Minibinder variants against a bacterial PilZ domain-containing protein

This site on a bacterial PilZ domain-containing protein poses a mixed chemical problem. Aromatic and aliphatic side chains lie across its strands and an adjoining helix, among exposed backbone groups and close to several carboxylates. A binder has to cover the greasy parts while compensating any polar group that it cuts off from water.

The target sequence is: MGDFIMANGIEKRRFKRMKADLRLNVSSLFNQDNKEIKNLDSPITVTNISEGGIAFESKSMLPINFYFNAALNLGSETDTLYSVVKIIRSQPIEGTDNYLYGCEFVGMAPILGYIFDEYEAKIEKKN

The starting design, an 87-residue minibinder, is: PPEEVPISDENVKKVIEYTKEKTKELLKKRGLPPISDEKLEEEIKRLIEELKKEGYLNIDPDPNYIEPQLLNFALRIIRIILKAAAQ

Backbone model:
């Protein structure tokens, strides 16, 4: 996870979490050995995004430590963030048929921080 | 730190092609004047060299991560071109 730092011996979250409602379909997964699970039809809803990763909900059972390609439309068509994400945790959501998944971005260049800054400004304007 | 290397010439070609096609699409969609293929490719190459000089086109060479990085670079260049075209 890269979402925490140490401060005065207390772990603190490094990146602000921003609410999202992005619908994607996961069509394939791969792991570190390039083993691929193809022909999935797994709708997901991204509910939170930060510079370190995303959280999403899904009814599908998706494997931990697998990766998928995400295209996150954070505004107009030119505000799309493309990244591989790694599924690093899952838990059932009490009272629903859904699971909550946590993912980290992998292979993403730091120069892309402007996308998150613009998204944060956009959601603050709606409030 | 993660190993990042300068973008290869092969990958630069991919960025140019995607950027060119997507820019033409978005200019039309936004009602902006079209740009000839020659002028567009020249401007894209100029921006790529500028971004390389500033270290913005270093990539993680892992084959699994290359395509998303190329798409992100292309979108960055597209944004610059579209802002200029809108002025």
């Amino acid at each position: 996870m890269g979402d925490f730092i140490m401060a005065n011996g207390i772990e603190k979250r490094r990146f602000k979490r921003m609410k999202a409602d992005l619908r994607l379909n996961v069509s394939s997964l791969f792991n570190q050995d390039n083993k691929e699970i193809k022909n999935l039809d797994s709708p997901i809803t991204v509910t939170n995004i930060s510079e370190g990763g995303i959280a999403f909900e899904s009814k599908s059972m998706l494997p931990i430590n697998f990766y998928f390609n995400a295209a996150l439309n954070l505004g107009s068509e030119t505000d799309t963030l493309y990244s591989v994400v790694k599924i690093i945790r899952s838990q059932p959501i009490e009272g629903t048929d859904n699971y909550l998944y946590g993912c980290e971005f992998v292979g993403m260049a730091p120069i892309l921080g402007y996308i998150f800054d613009e998204y944060e400004a956009k959601i603050e304007k709606k409030n | 730190p993660p190993e990042e290397v300068p973008i290869s010439d092969e990958n630069v070609k991919k960025v140019i092609e995607y950027t060119k096609e997507k820019t033409k699409e978005l200019l039309k969609k936004r009602g902006l004047p079209p740009i000839s293929d020659e002028k567009l490719e020249e401007e894209i190459k100029r921006l790529i060299e500028e971004l390389k000089k500033e270290g913005y086109l270093n990539i993680d060479p892992d084959p699994n991560y290359i395509e998303p990085q190329l798409l992100n670079f292309a979108l960055r260049i597209i944004r610059i071109i579209l802002k200029a075209a809108a002025q």

All structures here, and all verdicts on whether binding rises, falls or holds, are computed rather than measured. The binder meets the target mainly through its third helix. Each mutant is built on, and compared with, the current lead, which at first is the starting design.

In the K22R and K29R mutant, the binder's predicted hold on the target is weaker. Both lysines sit in helix 1, where K29 forms a salt bridge with target E77 and K22 just grazes it. Arginine keeps the charge, so side-chain shape may matter, but the mutant cannot be placed reliably enough to tell.

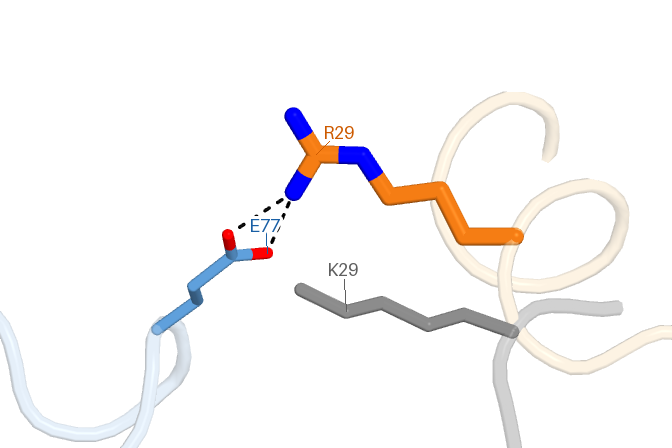
Binder substitution K29R beside target E77, with the old side chain in gray, the new one in orange and the target's residues in blue. The close-ups each come from a single predicted structure, whose polar contacts are dashed; the text follows the consensus of the predictions, so the two can differ.

If P68M and N72F are made in helix 3, the current lead is predicted to remain the better binder. P68 rests on target Y82, while N72 hydrogen bonds to the backbone of that tyrosine and touches target L112. Phenylalanine cannot make that bond, which is one plausible cost, though the mutant's binding mode is uncertain.

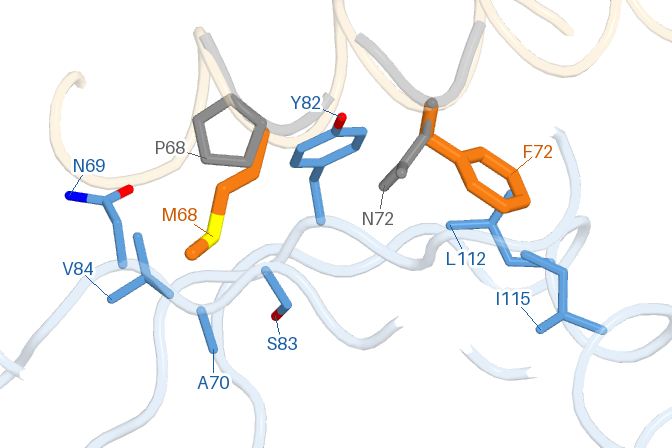
N72F and P68M, laid onto the earlier design's pose, near target Y82, S83 and L112.

If N72I is introduced alone, modelled binding weakens. No dependable arrangement emerges, but the loss now belongs to a single position. I infer that a hydrophobic side chain is a poor exchange for an amide that satisfies the backbone of target Y82.

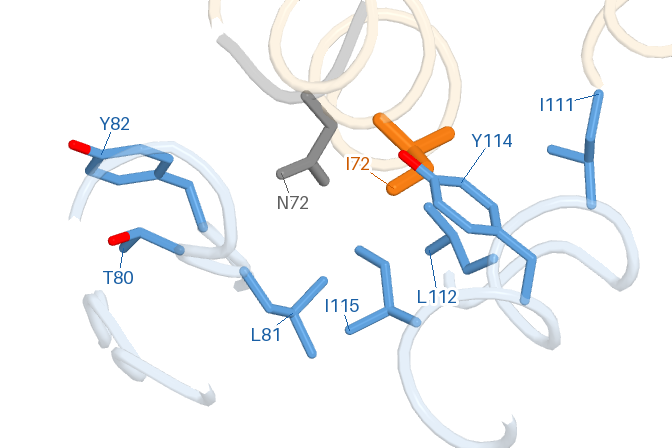
N72I among target L81, Y82 and L112.

P68A is expected to lower affinity for the target. The proline ring lies against target Y82, and alanine offers less surface and a less constrained backbone. Either could matter, and there is no trustworthy model of this complex to distinguish them.

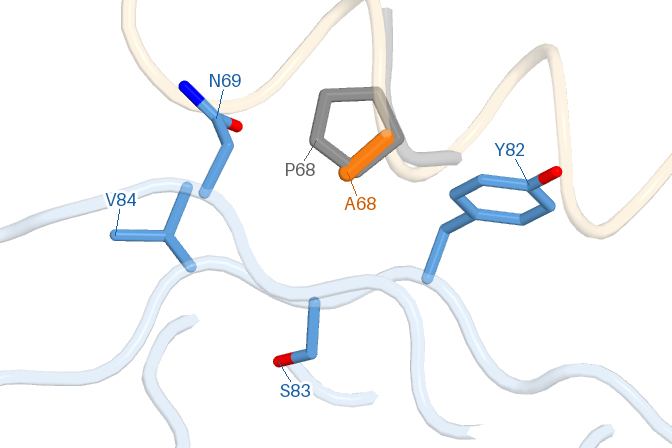
P68A beside target N69, Y82, S83 and V84.

For R79K, further along helix 3, we'd expect stronger binding than the current lead's. The arginine lies against target Y114 and pairs with E118, whereas the lysine forms salt bridges with both target D79 and E118. Engaging the second carboxylate probably explains the gain, and R79K is carried forward.

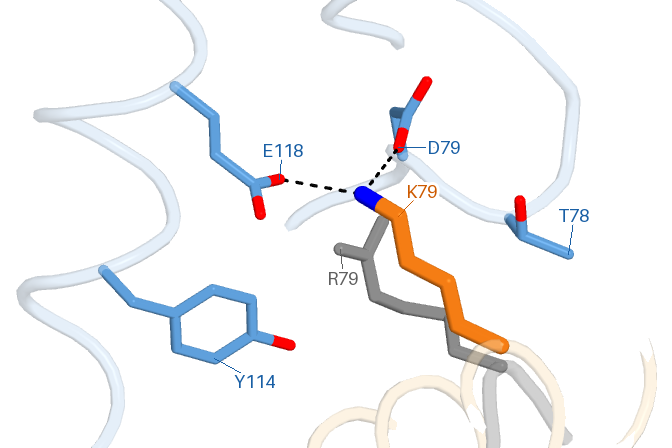
R79K with target T78, D79, Y114 and E118.

With R76L and I78P, the binder's computed grip is far weaker. R76 had contacted target I111 and Y114, and I78 had only brushed target T78. The mutant has no convincing placement on the target. I suspect the proline, which removes a backbone hydrogen bond within helix 3, but this pair does not isolate it.

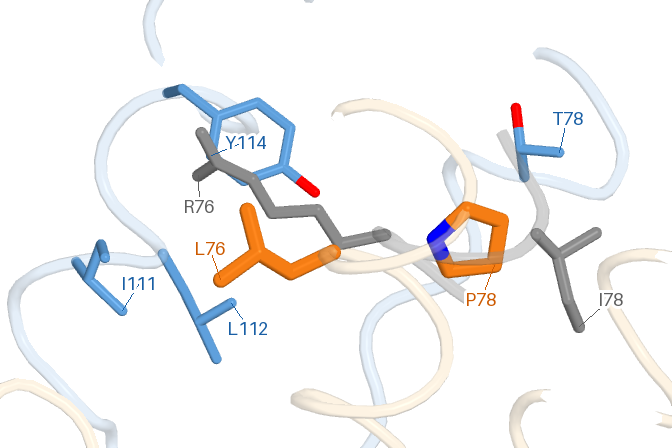
R76L and I78P near target T78, I111, L112 and Y114.

Making E4W and N64R together gives a mutant predicted to outperform the current lead. In the binder's N-terminal loop, E4 only skims target M108, A109 and P110, while tryptophan settles against that stretch and G107. Position 64, in helix 3, touches target F30 before and after. The added packing is an attractive explanation, but the credit belongs to the pair, and both are kept.

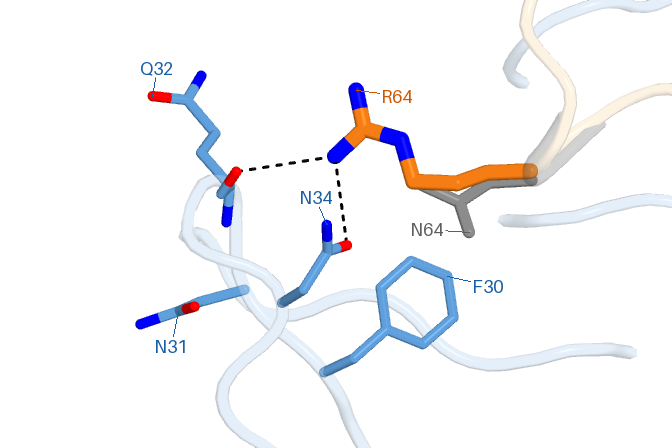
N64R beside target F30, N31, Q32 and N34.

If W4F and L75K are introduced, predicted binding weakens sharply. The smaller ring at position 4 retains target G107 and M108 but loses A109 and P110. In helix 3, L75 had covered target T80 and Y82, and lysine leaves Y82 to lie along T78, D79 and T80. Putting a charge in place of that hydrophobic contact is probably costly, and a new salt bridge from binder K22 to target E77 does not rescue the mutant.

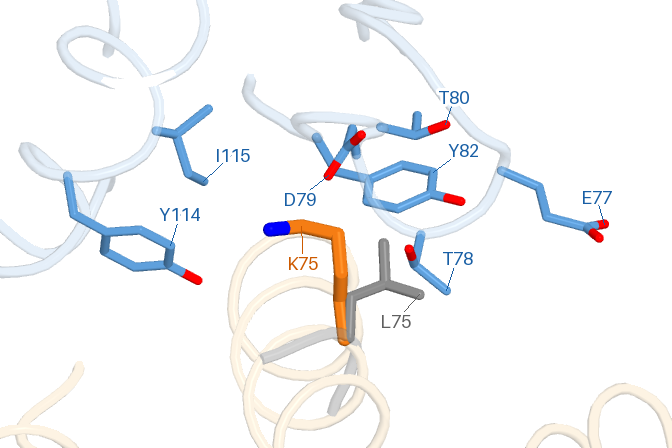
L75K among target T78, D79, T80 and Y82.

Y56G with R76L is expected to raise affinity. Glycine at loop position 56 gives up most of the contact with target I111. Leucine at 76 loses a hydrogen bond that arginine makes to the I111 backbone in the current lead, but stays against I111 and Y114, a hydrophobic surface that plausibly suits it. The contacts alone do not explain the gain, though the result points further toward proline as the trouble in the earlier R76L mutant. Both substitutions are carried forward.

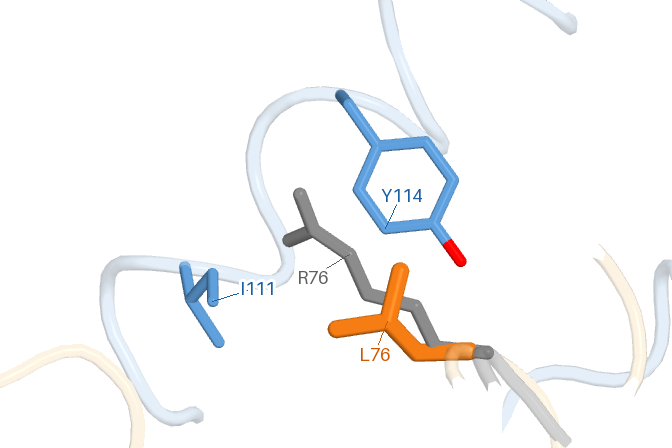
R76L against target I111 and Y114.

For P2E with V5E, we'd expect binding on par with the current lead's. Neither position in the N-terminal loop makes a lasting target contact before or after, so the new charges presumably stay in water. The current lead stands.

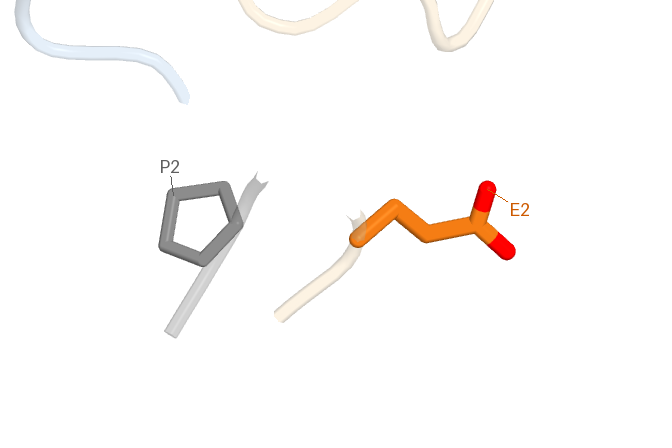
P2E in the binder, with no target residue near enough to draw.

In the K79N mutant, the modelled hold on the target is weaker. In the current lead, K79 touches target T78 and Y114 and bridges D79 and E118. The short, neutral asparagine hydrogen bonds to T78 instead, apparently too little to replace the salt bridges.

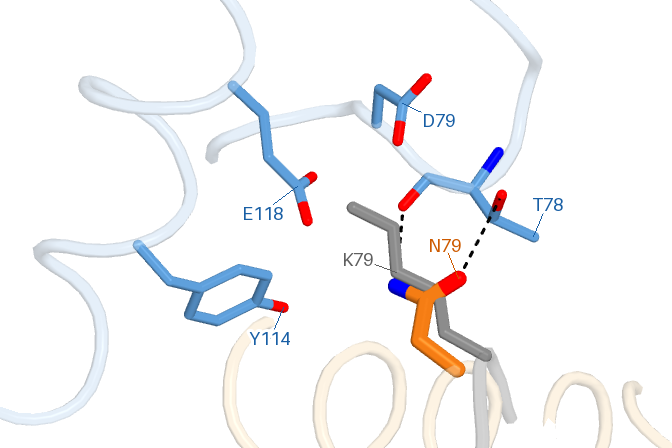
K79N near target T78, D79, Y114 and E118.

If Q69E is made in helix 3, the mutant is predicted to match the current lead. Glutamine touches target G107, and glutamate adds M108 and A109, with a hydrogen bond to the A109 backbone. Binder Y65 also picks up G107. The cost of partly burying a carboxylate may cancel these gains, and Q69 stays.

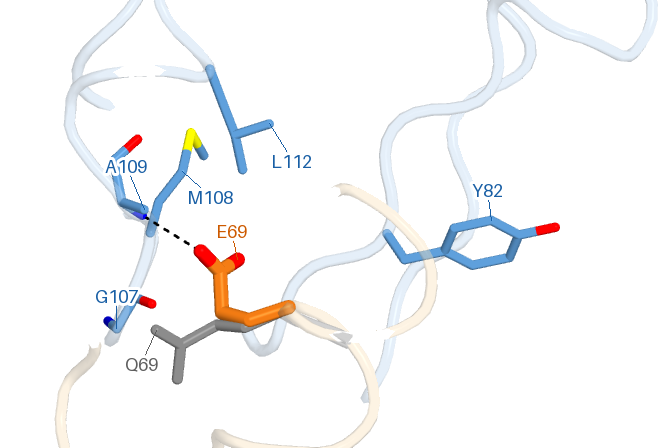
Q69E alongside target G107, M108 and A109.

If W4L and D9E are introduced, computed binding stays about the same, and neither is kept. Leucine retains only target P110 from the tryptophan's footprint, binder Y65 gains target G107, and position 9 in helix 1 remains without a persistent contact. The large ring therefore looks dispensable here, which cautions against giving it all the credit earlier and makes L75K the likelier culprit in the W4F pair.

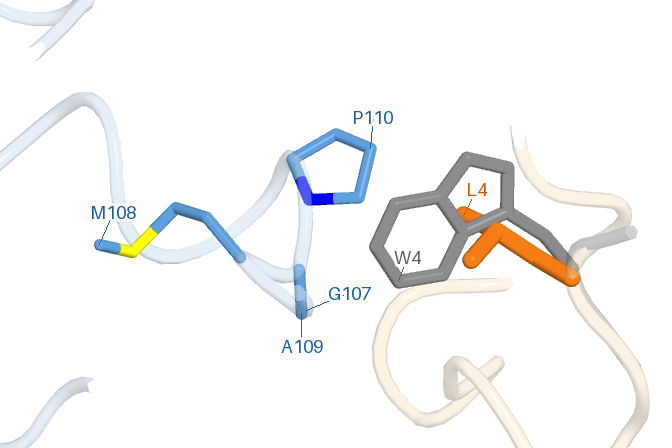
W4L beside target G107, M108, A109 and P110.

K79R is expected to leave affinity intact. This reverses an earlier favorable substitution, but in the present background arginine reaches both target D79 and E118 while touching Y114. Pairing with both acids seems to matter more than which basic residue does it. The current lead keeps its lysine.

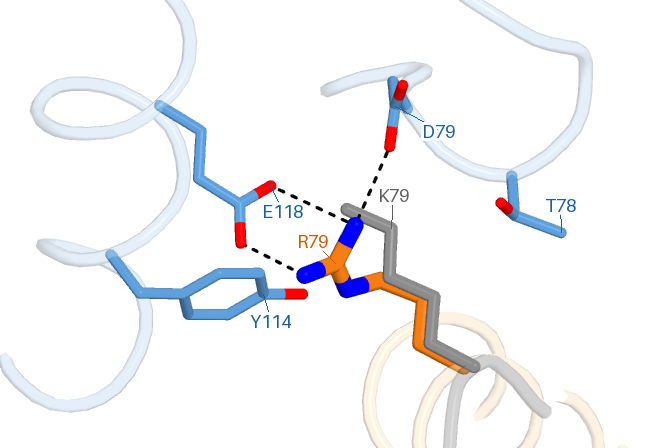
K79R with target T78, D79, Y114 and E118.

For P68E with K79I, we'd expect far weaker binding than the current lead's. Glutamate keeps proline's contacts with target Y82 and S83 and adds a hydrogen bond to target N69. Isoleucine meets target Y114, I115 and E118 but forfeits the salt bridges. The interface also shifts: binder L26, L51 and Y65 gain contacts, while binder F73 loses target I111 and binder L75 loses target T80 and Y82. Lost charge pairing and disturbed central packing probably both contribute.

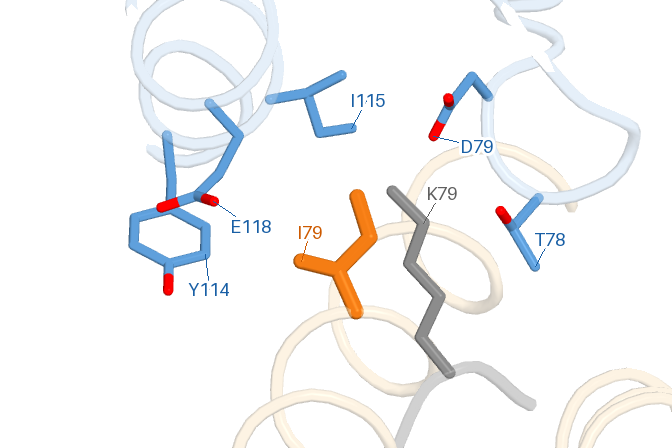
K79I among target D79, Y114, I115 and E118.

With N72F alone, the binder's predicted hold is weaker. The ring keeps target Y82 and L112 and adds L81, M108, Y114 and I115, but the hydrogen bond to the Y82 backbone is gone. Binder Q69 gains bonds to the backbone of target G107 and A109, while binder W4 slips off G107. As with isoleucine, hydrophobic bulk appears unable to replace the well-placed amide.

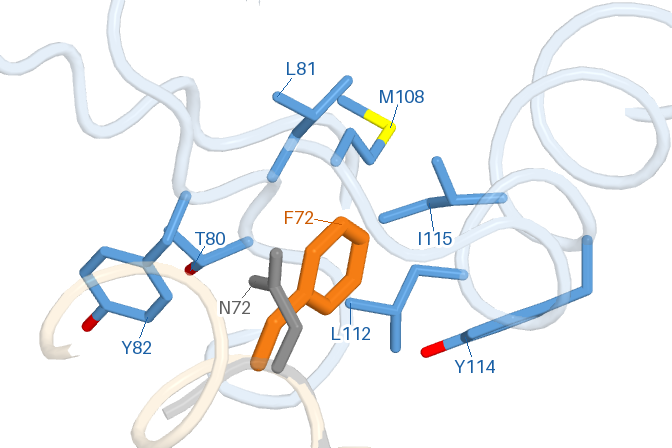
N72F surrounded by target L81, Y82, M108, L112, Y114 and I115.

If D60R and P68A go in together, the current lead remains the better binder by prediction. Arginine at loop position 60 makes fuller contact with target G107 than aspartate did, and alanine still touches target Y82 and S83. These contacts do not account for the loss, but it agrees with the earlier result for P68A alone.

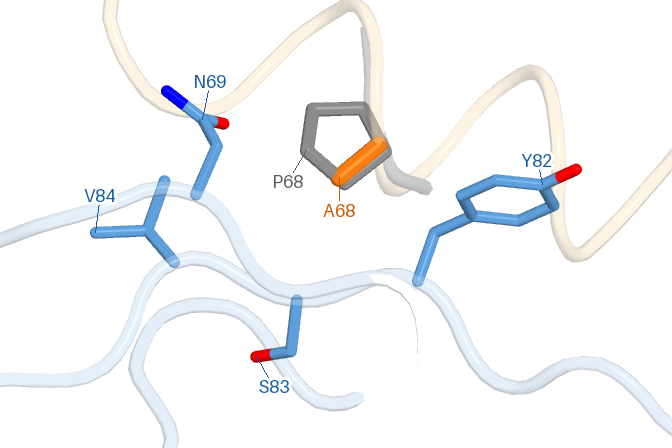
P68A near target N69, Y82, S83 and V84.

The best design of the series carries E4W, Y56G, N64R, R76L and R79K. It ranks far above the start, and its interface is predicted with confidence.

Its sequence is: PPEWVPISDENVKKVIEYTKEKTKELLKKRGLPPISDEKLEEEIKRLIEELKKEGGLNIDPDPRYIEPQLLNFALLIIKIILKAAAQ

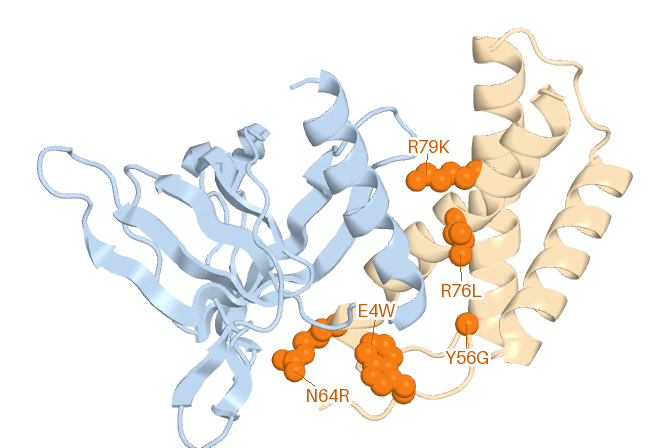
The final complex, with the target in pale blue, the binder in pale orange and side chains that differ from the start as orange spheres.

The predictions favor a binder whose helix gathers around target Y82, with proline at 68, leucine at 75 and an asparagine at 72 that bonds to the target backbone. Beside these, hydrophobic F73 and L76 cover target A109, I111 and Y114. Position 79 wants a long, positive side chain that reaches both target D79 and E118, and the lysines at 22 and 29 fare better opposite target E77 than a pair of arginines. Tryptophan at 4 with arginine at 64 is favored as a pair, as is glycine at 56 with leucine at 76, although positions 4 and 69 allow some latitude.

The predictions argue against a hydrophobic residue at 72, a neutral one at 79 and replacement of P68, and, less directly, against a charge at 75 or a proline at 78. At this site, extra contact is not expected to repay the loss of the bond to the Y82 backbone or of the salt bridges from position 79.